Student: Which surface of the target, a bacterial four helix bundle protein, does this nanobody cover? Here are the sequences.

Target: MDLVEMVYRLTEELPASERWGLTSQMRKAAVSVPSNIAEGYGRKATGEYRHHLSIGRASLLELETQVILSQRLGYFRQGEVDAVLNQVQDISKMLSSLVSKLR

Starting nanobody: QVQLQESGGGLVQPGGSLRLSCAASGDVSSIDAVGWYRQSPGKQRELVATIFINGFTIHVYSVKGRFTISRENAKNAWYLQMNSLKPEDTGVYYCHARLDGGSQSWGQGTQVTVSS

In silico complex, binder last:
Amino acid sequence: MDLVEMVYRLTEELPASERWGLTSQMRKAAVSVPSNIAEGYGRKATGEYRHHLSIGRASLLELETQVILSQRLGYFRQGEVDAVLNQVQDISKMLSSLVSKLR
Amino acid sequence: QVQLQESGGGLVQPGGSLRLSCAASGDVSSIDAVGWYRQSPGKQRELVATIFINGFTIHVYSVKGRFTISRENAKNAWYLQMNSLKPEDTGVYYCHARLDGGSQSWGQGTQVTVSS
Repeated sequence: MDLVEMVYRLTEELPASERWGLTSQMRKAAVSVPSNIAEGYGRKATGEYRHHLSIGRASLLELETQVILSQRLGYFRQGEVDAVLNQVQDISKMLSSLVSKLR
Repeated sequence: QVQLQESGGGLVQPGGSLRLSCAASGDVSSIDAVGWYRQSPGKQRELVATIFINGFTIHVYSVKGRFTISRENAKNAWYLQMNSLKPEDTGVYYCHARLDGGSQSWGQGTQVTVSS
């Protein structure tokens, strides 16, 4: 299951009062990751490519923070959060490797 | 220089499957990432999927779950498996590569037609 699908399912457990807060923000951050990677791949200039990959990585770290905060607020079960955080960490390592090659 | 040659396009009914192949020759060790683009009639070429040298993949949302990009390590070949094809998937599919140092290479394209 990919990260975006995992986040959409996870945020279904958030209360309705978070619909326009954490739910919206987490889903936007999750979608931003693949969108920026795809946009960067299509750029001709290497600096623009690296910039978009870096934005994708930043969105991933934003999502990580939001997942951790939501867990601390008591919204999520441990097992569901662990799967999402593992996926975030794996993608972050892959993006960091790609960005570091593009000086 | 890297040369890319696509194959595997054709005519298929909605709901059908095709597997596109992209074979690379020349300085293939310089390839950092491979992507598939498609160009529908009257539209600009758009990215469909990418696979990076470290194995990371991205698929655009309109094909997520239906298309899978992959690499054949022993053959310097890349594939796009296309399942559950729809008429809107019709277009010319191009293999594209990004090389170390920032240059890019394009294949000639292969036609995919999904007839309703």

Tutor: It covers a mostly helical face. The target's P34, I37, A38 and Y41 lie along one helix, I91, M94 and L98 along another, with Y49 and the loop residue R43 nearby. Numbering is sequential along each chain, not by an antibody scheme. All structures and effects of mutations here are computed predictions, not measurements. Each variant is compared with the reference, the best design so far.

Student: What happens with the nanobody mutations G35->L in CDR1 and T50->L in CDR2?

Tutor: Both sit against the target's Y41, G35 through a backbone hydrogen bond and T50 through its side chain. The modelled interface deteriorates sharply, and no reliable pose emerges. Two leucines may crowd the space the tyrosine occupies.

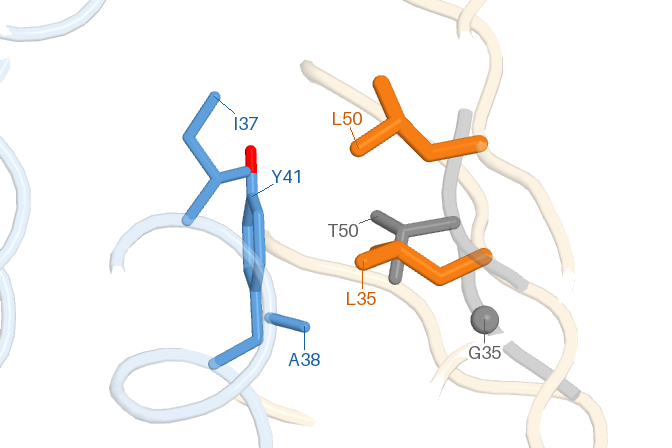
G35->L and T50->L near the target's I37, A38 and Y41, with old side chains gray, new ones orange and target residues blue. Only one of the repeated predictions is pictured each time, with dashes for its possible hydrogen bonds; the description keeps to bonds found in a majority of the models.

Student: What about N54->A in CDR2 with H96->Y in CDR3?

Tutor: N54 hydrogen-bonds to the backbone of the target's M94 and touches L98, while H96 rests against Y41 and hydrogen-bonds to it. The modelled interface deteriorates greatly, leaving the nanobody's placement uncertain. Alanine cannot make asparagine's side-chain bond, and tyrosine may be too long to replace histidine.

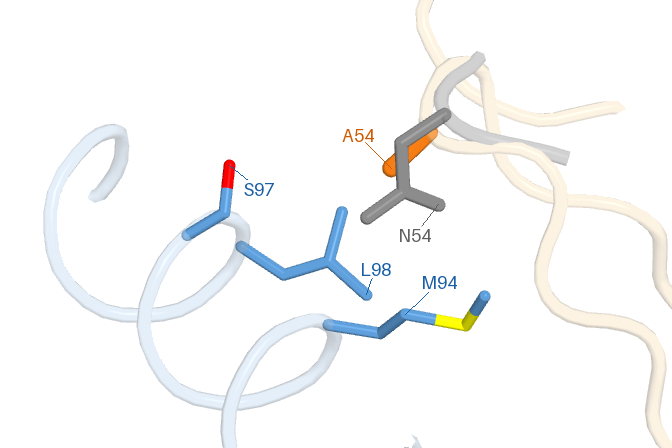
N54->A by the target's M94, S97 and L98, overlaid on the reference pose.

Student: And I58->V in CDR2 with Q104->H in CDR3?

Tutor: I58 lies on the target's P34 and I37, and Q104 hydrogen-bonds to the backbone of R43. There is a large deterioration in the modelled interface. V58 keeps both partners, but H104 bonds to the backbone of K44 instead, the pose shifts, and the framework's K64 stops pressing on the target's D2. The shift may matter more than any single contact.

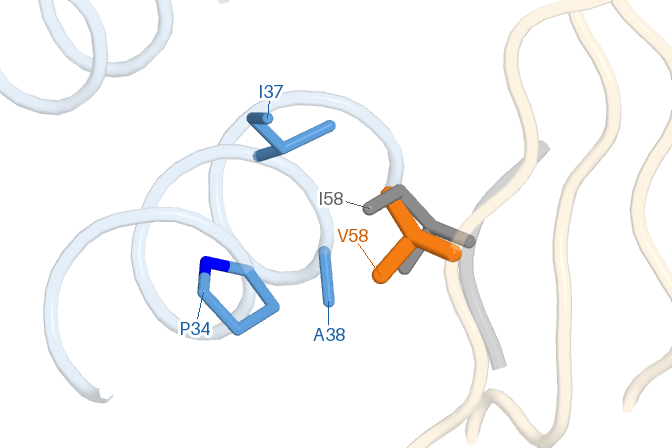
I58->V beside the target's P34, I37 and A38.

Student: Suppose CDR2 takes F52->I and F56->I.

Tutor: F52 touches the target's I37, Y49 and L98, and F56 touches I37, I91, M94 and L95. The modelled interface deteriorates badly. I52 loses Y49, I56 keeps only M94, and the nanobody's N54 loses its hydrogen bond, although its D32 gains contacts with L98 and K101. Isoleucine is hydrophobic too, but probably covers this broad patch less well than a ring.

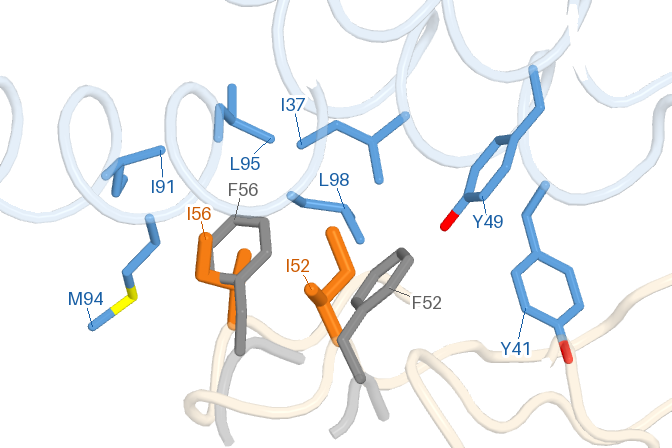
F52->I and F56->I among the target's I37, Y49, I91, M94, L95 and L98.

Student: How do I53->E and N54->I fare, also in CDR2?

Tutor: I53 only grazes the target's K101, and N54 has its bond to the M94 backbone and its contact with L98. The modelled interface improves, so this variant becomes the reference. E53 has no steady partner, while I54 lies against D90, I91 and M94. The nanobody's F52 trades Y49 for M94, its Q104 lets go of R43, and its D32 meets L98 and forms a salt bridge with K101. Extra hydrophobic coverage plausibly outweighs the lost hydrogen bonds, though neither mutation is tested alone.

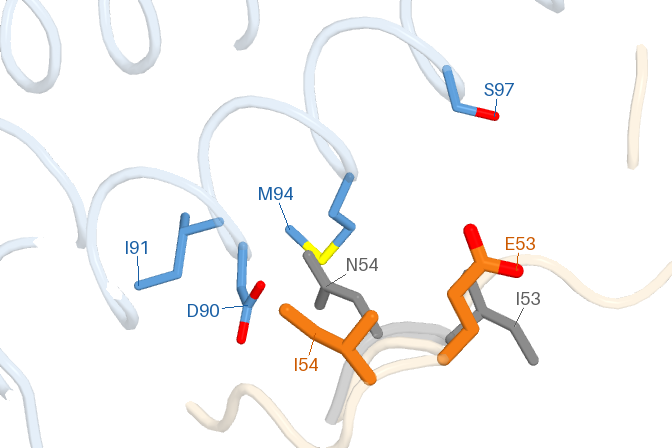
I53->E and N54->I near the target's D90, I91, M94 and S97, with the two designs superimposed.

Student: What follows from V34->A in CDR1 with I54->V?

Tutor: V34 hardly meets the target's Y41, whereas I54 touches D90, I91 and M94. Here the modelled interface deteriorates. A34 stays marginal, V54 reaches only M94, and the nanobody's Q104 moves its backbone partner from K44 to R43. Valine's shorter reach may be responsible, but alanine could also loosen the nanobody's own core.

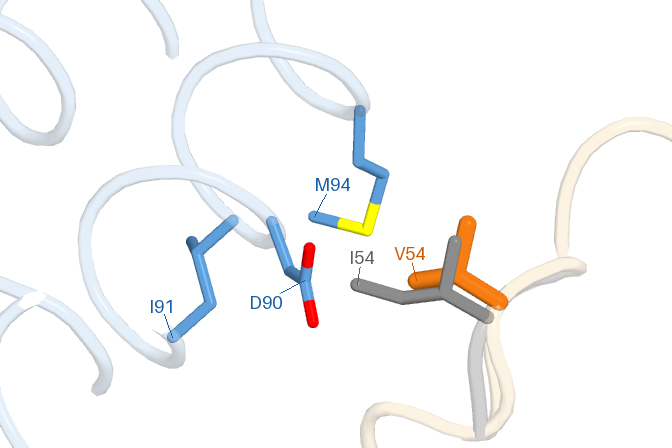
I54->V beside the target's D90, I91 and M94.

Student: Take F56->Q with R98->K in CDR3.

Tutor: F56 covers the target's I37, I91 and M94. R98 hydrogen-bonds to the backbones of Y41 and R43 and leans on Y41 and Y49. The modelled interface deteriorates severely, with no trustworthy pose. Polar glutamine seems poorly suited to that hydrophobic patch, but this pair cannot separate its effect from the lysine's.

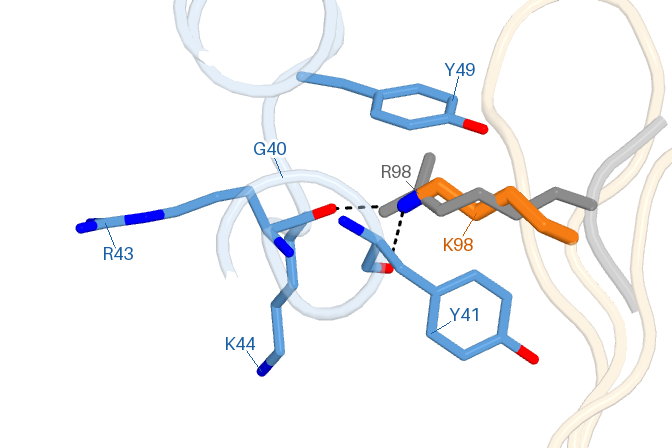
R98->K with the target's G40, Y41, R43, K44 and Y49.

Student: And if R98->K comes with F52->P?

Tutor: R98 has those same contacts, and F52 sits on the target's I37, M94 and L98. A steep deterioration of the modelled interface results, and the pose is unresolved. Proline removes the ring and constrains the backbone, which could distort CDR2. The lysine's share remains unknown.

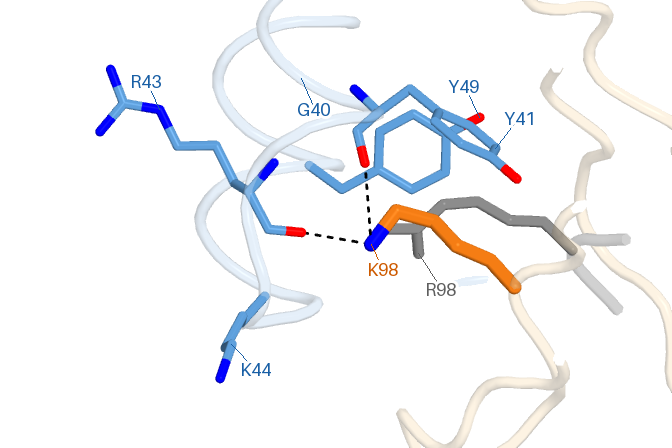
R98->K near the target's Y41, R43 and Y49.

Student: What does F52->N do alongside G101->E in CDR3?

Tutor: F52 bridges the target's I37, M94 and L98, and the nanobody's G101 makes a backbone-to-backbone hydrogen bond with the target's K101. The modelled interface deteriorates heavily, without a dependable pose. Asparagine offers little hydrophobic surface, and the loop may need glycine's flexibility.

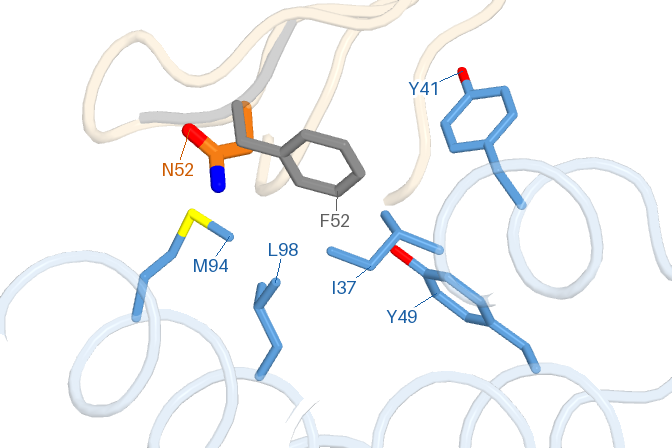
F52->N among the target's I37, Y41, Y49, M94 and L98, overlaid on the reference pose.

Student: How about R98->L and D100->E, both in CDR3?

Tutor: R98 bonds to the target's backbone at Y41 and R43, and D100 forms a salt bridge with its K101. The modelled interface deteriorates so much that no pose is credible. Glutamate preserves the charge, whereas leucine's side chain cannot donate hydrogen bonds, making it the likelier cause.

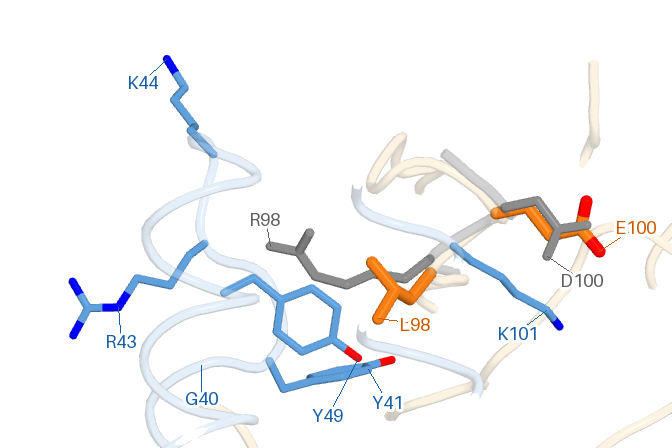
R98->L and D100->E by the target's Y41, R43, Y49 and K101.

Student: What of A33->V in CDR1 with I58->A?

Tutor: A33 touches the target's Y41, and I58 spans P34, I37 and A38. By a wide margin, the modelled interface deteriorates, and the placement becomes unreliable. Valine could crowd Y41, while alanine could leave a gap over the helix.

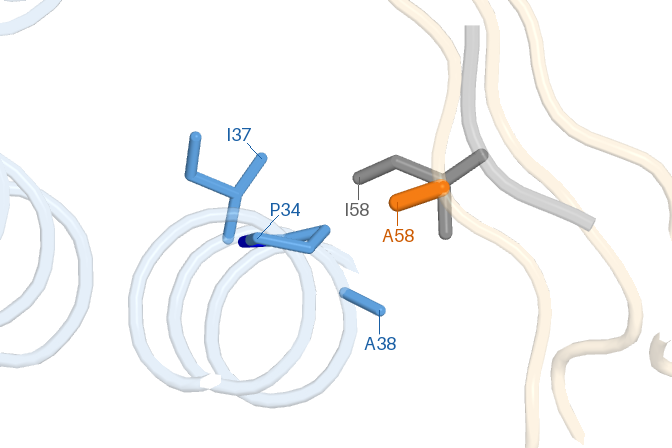
I58->A beside the target's P34, I37 and A38.

Student: Consider V34->P with H96->W.

Tutor: V34 just brushes the target's Y41, while H96 both touches and hydrogen-bonds to it. The modelled interface deteriorates drastically, with no settled pose. Tryptophan may overfill the space beside Y41, and proline may disrupt the nanobody's strand.

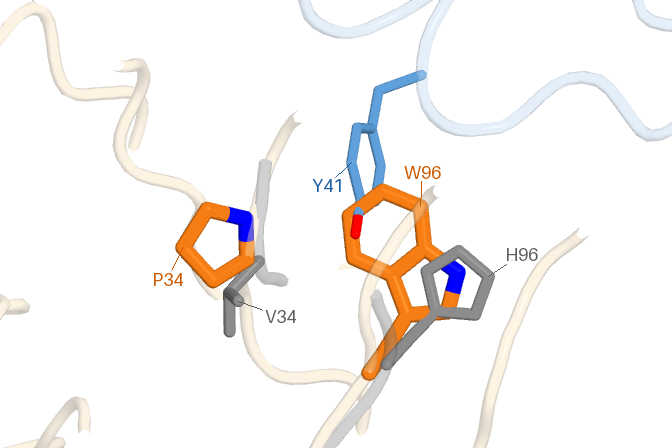
V34->P and H96->W around the target's Y41, overlaid on the reference pose.

Student: What happens when F56->Y accompanies R98->K?

Tutor: F56 rests on the target's I37, I91 and M94, and R98 engages Y41, R43 and Y49. The modelled interface improves, and both mutations carry forward into the new reference. Y56 and K98 keep all those contacts, including the backbone hydrogen bonds, while the nanobody's Q104 loses its bond to K44. The contacts don't explain the gain. Lysine is evidently tolerated here, so its earlier partners, F56->Q and F52->P, probably caused those deteriorations.

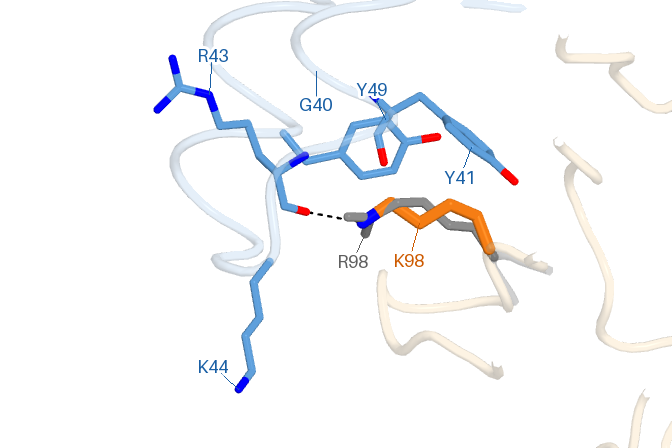
R98->K with the target's G40, Y41, R43, K44 and Y49.

Student: And D32->S in CDR1 with Y56->L?

Tutor: D32 touches the target's L98 and forms a salt bridge with K101, while Y56 covers I37, I91 and M94. The modelled interface deteriorates markedly. S32 has no stable contact and L56 misses I91. The nanobody's F52 swaps M94 for Y41, and its I58 loses A38. Its E53 takes over the salt bridge to K101, which apparently cannot make up for thinner hydrophobic coverage.

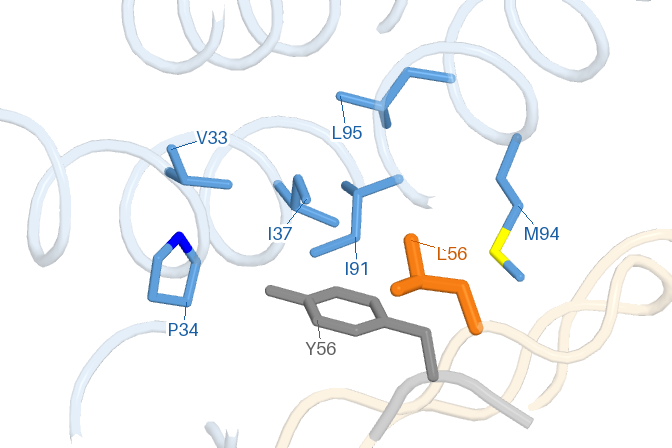
Y56->L near the target's P34, I37, I91, M94 and L95.

Student: What about Y56->M with K98->S?

Tutor: Y56 lies on the target's I37, I91 and M94, and K98 reaches the backbones of Y41 and R43. The deterioration of the modelled interface is large, and no convincing pose remains. Methionine lacks the flat ring, and serine is probably too short for those bonds.

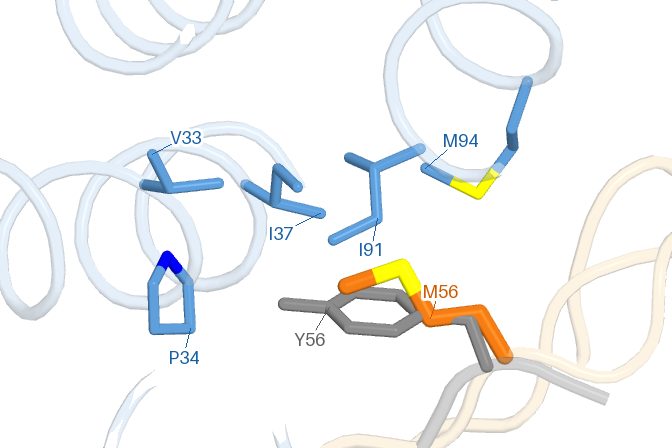
Y56->M beside the target's P34, I37, I91 and M94.

Student: How does F52->Y with G101->P turn out?

Tutor: F52 contacts the target's I37, M94 and L98, while the nanobody's G101 now only skims the target's T46, K101 and L102. The modelled interface deteriorates strongly, leaving the pose in doubt. The added hydroxyl might be buried without a partner, or proline might bend CDR3 out of shape.

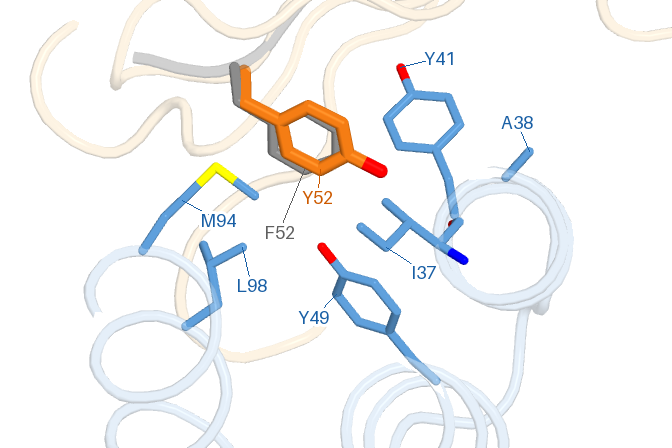
F52->Y among the target's I37, Y41, Y49, M94 and L98, overlaid on the reference pose.

Student: And G35->Q with G102->L in CDR3?

Tutor: G35 makes its backbone bond to the target's Y41, and G102 lightly touches the target's T46, Y49 and L102. Again the modelled interface deteriorates greatly, with no reliable placement. Either glycine may mark a spot with little room for a side chain.

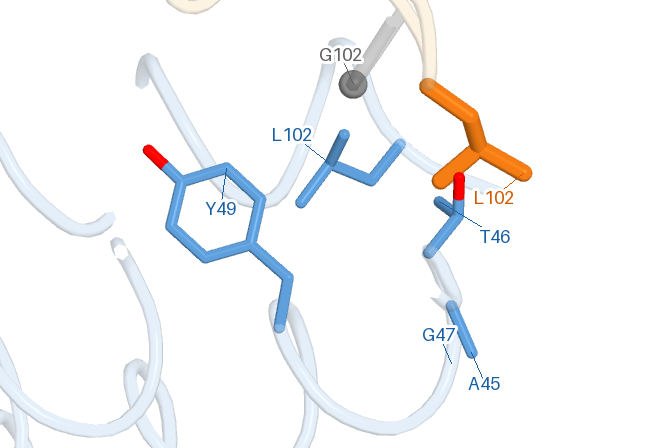
G102->L near the target's T46, Y49 and L102, overlaid on the reference pose.

Student: Which design comes out best overall?

Tutor: The one carrying I53->E, N54->I, F56->Y and R98->K. Its modelled interface improves greatly on the start and is confidently predicted.

Final nanobody: QVQLQESGGGLVQPGGSLRLSCAASGDVSSIDAVGWYRQSPGKQRELVATIFEIGYTIHVYSVKGRFTISRENAKNAWYLQMNSLKPEDTGVYYCHAKLDGGSQSWGQGTQVTVSS

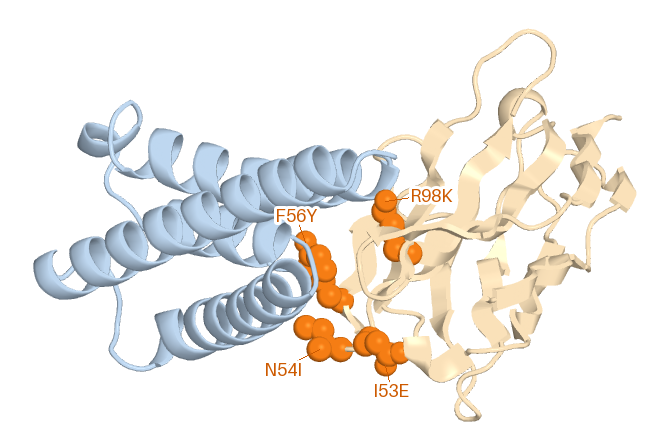
The whole final complex, with the target pale blue, the nanobody pale orange and side chains that differ from the start as orange spheres.

Student: So what does this target want from a binder?

Tutor: The predictions favor a snug pocket around the target's Y41, built from the nanobody's small A33 and G35, framework Y37 and L47, and hydrogen-bonding H96. Position 98 appears to need a long hydrogen-bond donor, lysine or arginine, to reach the target's backbone at Y41 and R43.

Over the target's hydrophobic I37, I91, M94 and L98, they favor phenylalanine at nanobody position 52 and tyrosine or phenylalanine at 56. Isoleucines flank these rings, with I54 on the target's M94 and I58 on its P34, I37 and A38. At the rim, the nanobody's acidic D32 and D100 meet the target's K101.

The predictions argue against added bulk around Y41, losing either CDR2 ring, shortening those isoleucines, and replacing the CDR3 glycines at 101 and 102. Because every variant pairs two mutations, each preference for a single position remains an inference.